The binder covered a mostly helical patch of an Actinomycetes methylated-DNA--protein-cysteine methyltransferase, along with the loops beside it. Alanines, leucines and aromatic residues gave this surface a nonpolar character, interrupted by glutamates and arginines. The binder was a nanobody of 121 residues, numbered here sequentially along the chain rather than by an antibody scheme.

Target sequence: MHGDDGDGPPSTVDPSRPRDVSPTRPGRRHAAVPTRLGDLVVVADGEAIAGLYFPHHWTDPDPARWGEVVDPADPVIARAAAEVTAYLEGELTAFTVPVTLDGTAFQQRVWAILLDIPYAETTTYGTIARTFGNPGLAQEVGQAVGANPVSMIVPCHRVVGSDGRLTGYAGGLERKAYLLALEEFVAGCSLVDPR

Starting nanobody sequence: EVQLVESGGGLVQPGGSLRLSCAASGFTFSRSIMGWFRQAPGQEREFVAAIISKSGYTMYSDSAEGRFTISRDNAKNTVYLQMNSLKPEDTGVYFCARWDIFAGEPPPDVWGQGTQVTVSS

Co-folded model of the target and the binder:
């Protein structure tokens, strides 16, 4: 049953109530979005993206947490889909759609670091661990990087091994290699010749 | 026009080494992911290793990890697979392959003819 849209006052006026309530936010919901990397599951929560998963996502995300299935024309999902499509076409280098990331305090800190990795740049698990003042945290950092709920928009694919090896990616190493190759190609066009 | 030509296969004893080469022509090497797959008789092709041609980032299958090294020479449009500590289960036909980054989906879109590697005691 759909509740009140929340944008109007109650039907009965109660003079003891201080102010009218704000409209209710849209709940958690999801849709499938076809892309050249497969059909992605896009999860929105309110005005932000809460999940973005590849087919056969390695972390096996729990569909019970995705909310109801909705039409991909949902405004939040459609915005994310348009940005992901443009990104995969090499036409977008910075996402603007907001994200909401549920996780431990440590995970939140790691994911904030990921969001600061510039397009076509990379860092290592050890470098991230050093920002916590403890290089012994590289394994915990790797676990947090792998637990990233919003693929591509939170750019966990930009974290690589210190020896140049690609390790672990929830969408599979082939997709990780694709994203890195795409970004370096686009950046090379911008620096030397956009053609 | 687009061609991948493998070489360097042969017969080797367990514990031995081989270096495979893949000469590429007819495409923009720098926008490709290059790789190696192998196929044992009666089995499907399986991934071995890949390299992003421009940056040089690499990835390996579990069975290749620590024993094989993929590399490239962009000036020669050539990809290499150095195989060390070879085992009988490494026997098969080794194929060079390409992913075009704008194709997007696996599997690779261009394959070589393959080169035979046989590891026997």

All structures and outcomes described here were predicted by computation, and none was checked by experiment.

In the starting design, binder I33 in CDR1, I52 and M59 in CDR2, and I101 in CDR3 lay against the helical stretch around target A177 and A181. The backbone of binder T58 formed hydrogen bonds with that of target G164 and L166, and binder framework residue E65 made a salt bridge with target R165.

## Variant 1: P106->F

The CDR3 change P106->F was predicted to be advantageous and was kept. Proline had rested against target E174, while phenylalanine reached both E174 and R175. These charged residues have nonpolar carbons beneath their tips, and a broad ring probably covered that surface better.

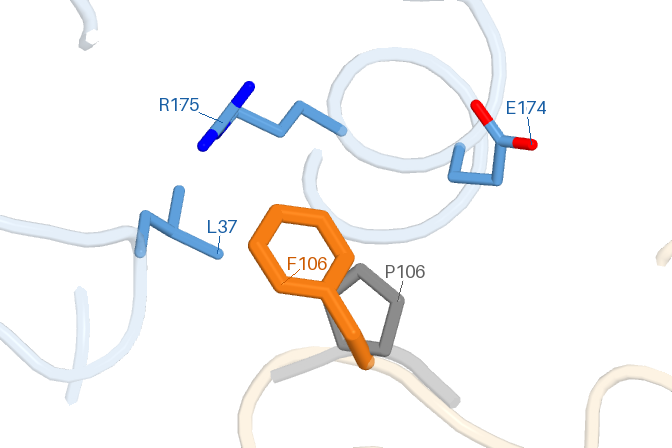
P106->F beside target L37, E174 and R175, with the old side chain in gray, the new one in orange and target residues in blue. Each close-up shows one of several predicted models, with close polar atoms joined by dashes; the description keeps to bonds found in a majority of the models.

## Variant 2: F106->T

With F106->T, the variant came out behind the best design so far in the prediction, so F106 stayed. Threonine gave up the packing on target E174 and R175 and only grazed target R36, L37 and R175. It seemed too short to fill the space the ring had occupied.

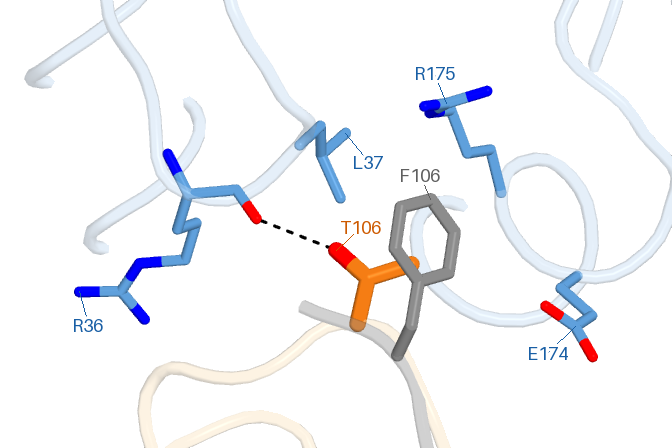
F106->T beside target R36, L37, E174 and R175.

## Variant 3: I33->K + I101->L

I33->K + I101->L was predicted to be severely damaging and was dropped. Binder I33 had covered target A177 and A181, while I101 lay on target Y178, A181 and F185. The variant could not be placed reliably on the target. A charge against the alanines was a plausible cause, although leucine's different branching may also have mattered.

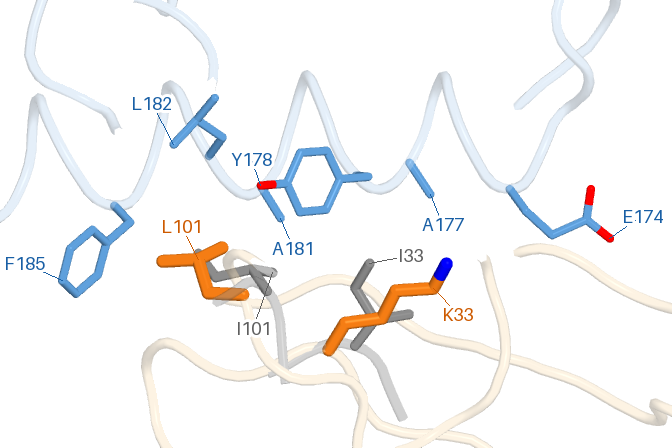
I33->K + I101->L with target A177, Y178, A181 and F185.

## Variant 4: I52->K + T58->N

The CDR2 pair I52->K + T58->N came out far behind in the prediction and was discarded. No dependable binding arrangement emerged. Binder I52 had sat on target A177, L180 and A181, a nonpolar surface likely to suit lysine poorly. Binder T58 had bonded through its backbone, which asparagine could in principle also do, but the two effects were not separated.

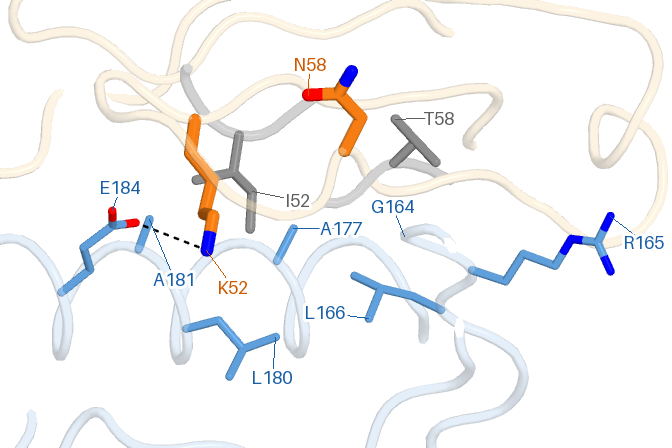
I52->K + T58->N with target G164, L166, A177, L180 and A181.

## Variant 5: K54->R + Y57->R

Together, K54->R + Y57->R in CDR2 were predicted to be damaging, and neither was kept. Binder K54 had leaned on target E184, whereas R54 hydrogen-bonded to the backbone of target E184 and F185. Binder R57 retained tyrosine's hydrogen bond to target T122 and added a salt bridge to E184, but lost the packing on target T122, V160, G164 and L166.

Backbone hydrogen bonds from binder S55 to target E184 and from binder T58 to target G164 also disappeared. The new polar contacts apparently did not repay these losses.

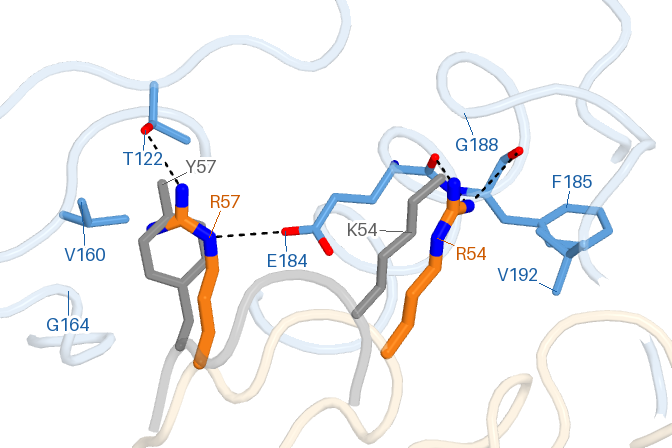
K54->R + Y57->R with target T122, V160, G164, E184 and F185.

## Variant 6: R31->G + G104->R

R31->G + G104->R came out ahead in the prediction, and both changes were carried forward. In CDR1, R31 had packed against target F185, which glycine hardly reached. In CDR3, position 104 traded a faint contact with target Y178 for an equally faint one with target R36. The contacts did not explain the gain, and neither change could be credited alone.

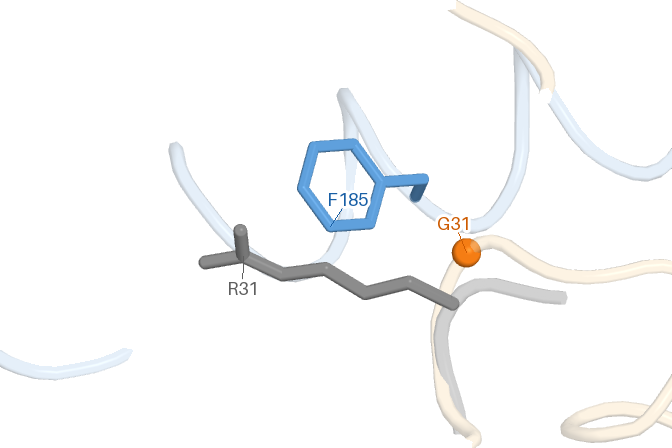
R31->G beside target F185.

## Variant 7: I52->V + M59->Q

The prediction put I52->V + M59->Q far behind, and the pair was set aside. Binder M59 had stretched across target L166, L173, E174 and A177, next to the patch covered by I52. The variant had no trustworthy position on the target. Shortening one side chain and making the other polar may have undermined a continuous nonpolar contact.

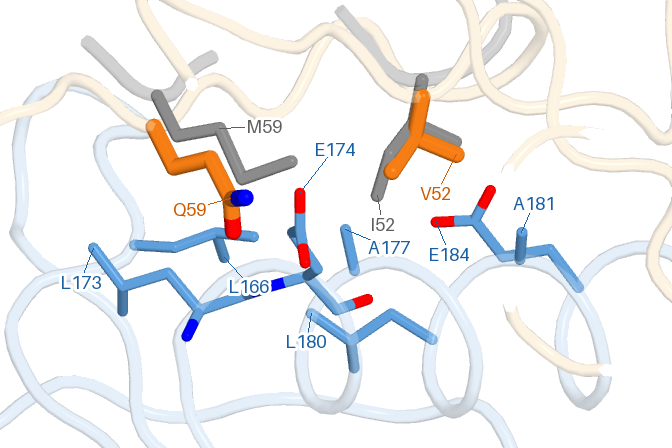
I52->V + M59->Q with target L166, L173, A177, L180 and A181.

## Variant 8: S55->K + F106->R

S55->K + F106->R was predicted to be strongly damaging and was rejected. In CDR2, K55 reached the backbone of target A120 but lost serine's side-chain hydrogen bond to target E184, and binder K54 lost its bond to the E184 backbone.

Binder F106 had by now been lying on target L37, E174, R175 and Y178. Arginine kept only the L37 packing and brought a positive charge close to target R175, so repulsion probably added to the losses.

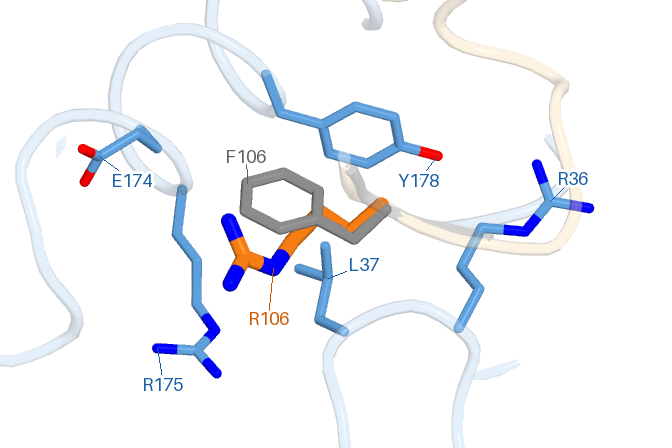
F106->R among target R36, L37, E174, R175 and Y178.

## Variant 9: G31->F + I33->M

The CDR1 changes G31->F + I33->M came out behind in the prediction and were not retained. Binder F31 gained packing on target F185 and G188. Binder M33 stayed on target A177 but exchanged A181 for Y178, and binder K54 lost its bond to the target E184 backbone. Isoleucine may have fitted the two alanines better, though the added ring could also have been responsible.

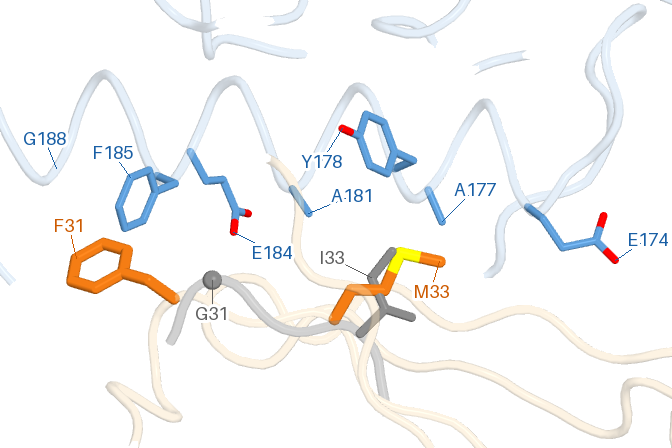
G31->F + I33->M with target A177, Y178, A181, F185 and G188.

## Variant 10: A103->S

A103->S in CDR3 was predicted to be tolerated, with no clear gain, so alanine remained. Alanine had only brushed target R36, whereas serine made a backbone hydrogen bond to it. Such a bond does not require serine's hydroxyl, which may be why the change offered little.

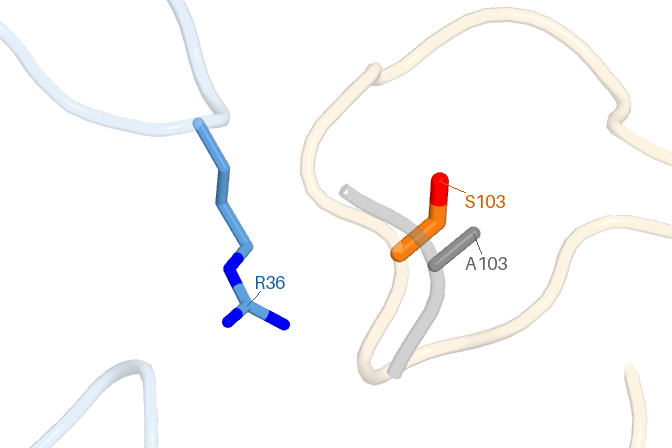
A103->S beside target R36.

## Variant 11: S55->N + I101->R

S55->N + I101->R fell far behind in the prediction and was dropped. Binder S55 had hydrogen-bonded to target E184, and I101 had nestled among target Y178, A181, L182 and F185, with backbone bonds to target R36 and Y178. The new complex was too uncertain to read contacts from. Arginine probably suited this nonpolar site poorly, while asparagine's share remained unknown.

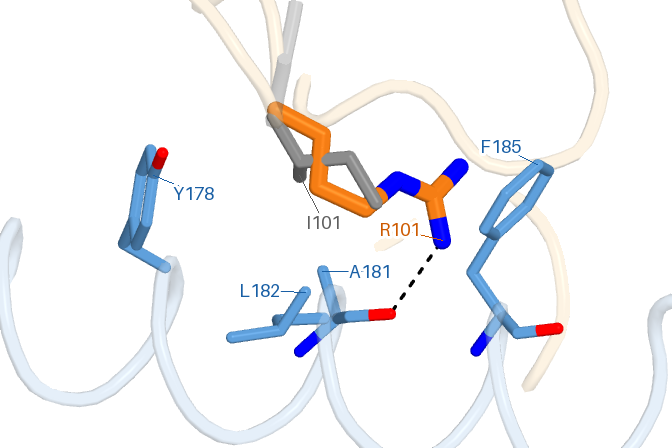
I101->R among target Y178, A181, L182 and F185.

## Variant 12: G31->S

G31->S came out about level with the best design so far in the prediction, and glycine stayed. Serine sat more fully against target F185, while binder I101 lost its contact with target L182. Either small residue appeared acceptable here.

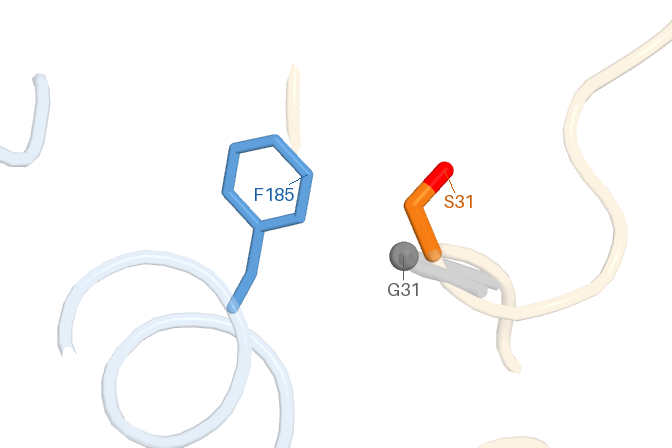
G31->S beside target F185.

## Variant 13: K54->R + M59->D

K54->R + M59->D was predicted to be damaging and was not adopted. Binder R54 still touched target E184 but lacked lysine's hydrogen bond to its backbone. Binder D59 held on to target L173 and lost L166, E174 and A177. Aspartate is short and negatively charged, a likely mismatch for a largely nonpolar patch bordered by a glutamate.

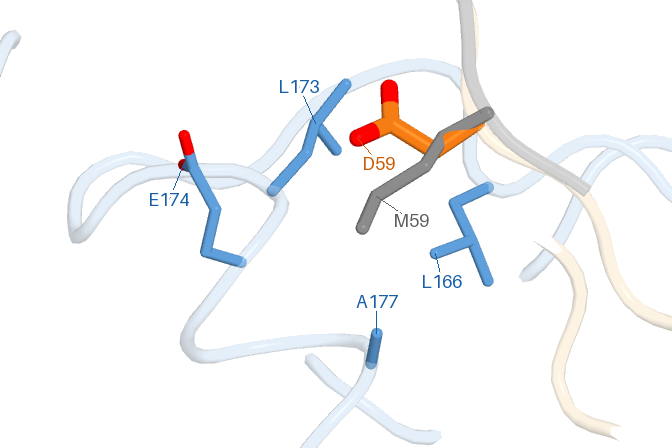
M59->D with target L166, L173, E174 and A177.

## Variant 14: S55->R

On its own, S55->R came out behind in the prediction, so serine was retained. Arginine kept the backbone hydrogen bond to target E184 and lay against that residue, but the side-chain bond vanished, as did the bond from binder K54 to the E184 backbone. A small, well-placed hydroxyl seemed to serve this glutamate better than a long side chain of opposite charge.

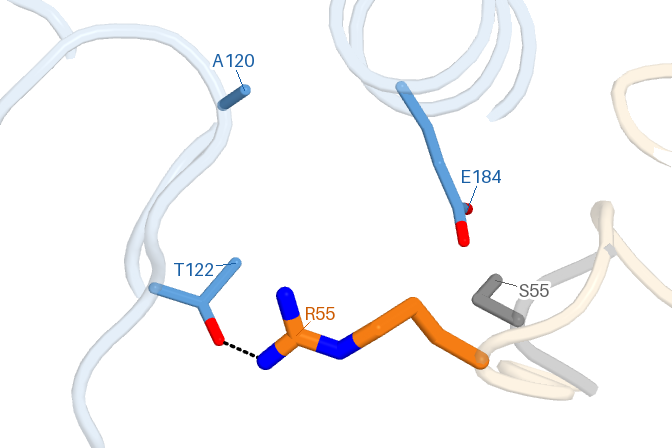
S55->R with target A120, T122 and E184.

## Variant 15: Y57->W + F106->V

Y57->W + F106->V was predicted to be highly damaging and was discarded. Binder Y57 had fitted against target T122, V160, G164 and L166, and F106 against target L37, E174, R175 and Y178. No convincing placement was found for the variant. Tryptophan is bulkier than tyrosine and lacks its hydroxyl, while valine has much less reach than phenylalanine, so either could have spoiled the fit.

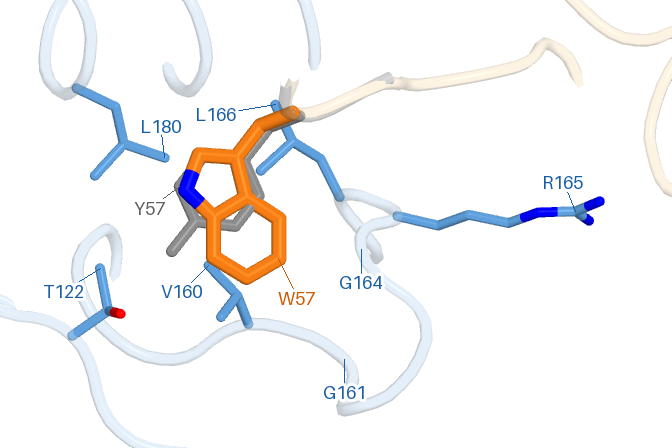
Y57->W with target T122, V160, G164 and L166.

## Variant 16: S30->E + M59->Y

S30->E + M59->Y was predicted to be advantageous, and both changes were kept. In CDR1, S30 had skimmed target F185, and E30 made no lasting target contact. Binder Y59 covered target L166, L173, E174 and A177, just as methionine had, while binder I101 lost touch with target L182. A rigid ring may have filled the patch more snugly, but the contacts did not show which change brought the gain.

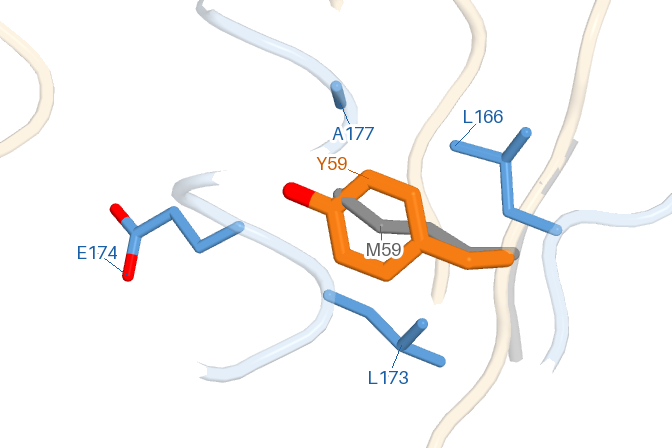
M59->Y with target L166, L173, E174 and A177.

## Variant 17: K54->R + Y59->D

With K54->R + Y59->D, the variant came out far behind in the prediction, leaving K54 and Y59 in place. Arginine replaced lysine's packing on target E184 with glancing contacts at E184 and G188. Aspartate again retained only target L173, and new packing of binder Y60 on target R165 evidently did not compensate. Uncovering the nonpolar patch was the likely cost, although D59 was never tried without R54.

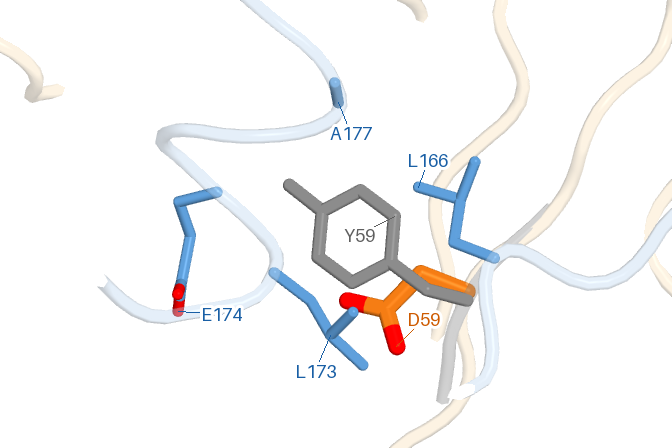
Y59->D with target L166, L173, E174 and A177.

## Variant 18: Y57->T + F102->Y

Y57->T + F102->Y was predicted to be damaging and was not carried forward. Binder T57 hydrogen-bonded to target E184 and left the loop residues that tyrosine had covered, while Y102 in CDR3 lay on target F185 as phenylalanine had.

The whole nanobody shifted. Its F37 and F47 met target E174 and A177, respectively, while its I33 slipped off target A177 and its I52 off A177 and L180. This suggested that the ring at position 57 had helped to set the binder's orientation.

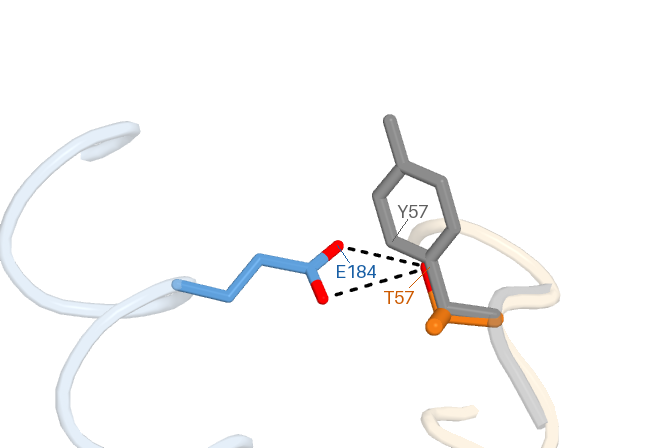
Y57->T near target E184, with the old binder laid onto the new pose.

## What the target wanted from a binder

The best design overall was variant 16, which came out far ahead of the start in the prediction and had a confidently modelled interface. It carried S30->E + R31->G + M59->Y + G104->R + P106->F.

Final nanobody sequence: EVQLVESGGGLVQPGGSLRLSCAASGFTFEGSIMGWFRQAPGQEREFVAAIISKSGYTYYSDSAEGRFTISRDNAKNTVYLQMNSLKPEDTGVYFCARWDIFAREFPPDVWGQGTQVTVSS

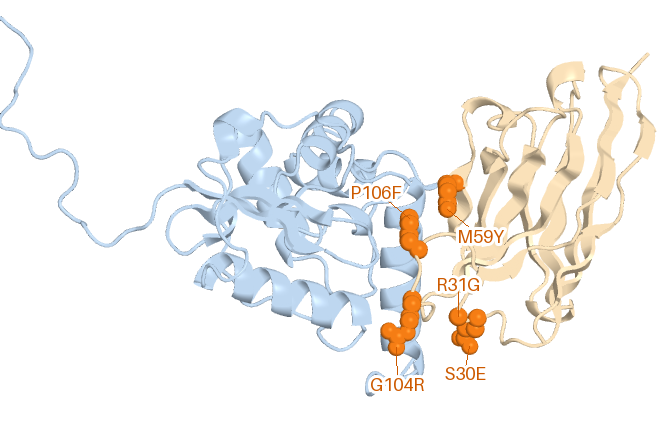
The whole final complex, with the target in pale blue, the binder in pale orange and the side chains that differ from the start as orange spheres.

The predictions favored a nonpolar center, with binder I33, I52 and I101 covering target A177, Y178, L180, A181 and F185. Around it they favored aromatic side chains: binder Y57 against target T122, V160, G164 and L166, binder Y59 across target L166, L173, E174 and A177, and binder F106 on target L37, E174, R175 and Y178. The evidence was clearest at position 106, where single changes isolated the ring's benefit.

The favored polar contacts were a small hydrogen-bonding side chain at binder position 55 for target E184, the backbone pairing of binder T58 with target G164 and L166, and the salt bridge from binder E65 to target R165, though E65 was never varied. Binder positions 31 and 103 each accepted a swap between small residues.

Although much of the evidence came from paired changes, the predictions argued against charges at binder positions 33, 52 and 101, aspartate or glutamine at 59, long basic residues at 55, and replacing Y57 or F106. They favored keeping the target's nonpolar surface closely covered, even when a substitute offered a new hydrogen bond or salt bridge.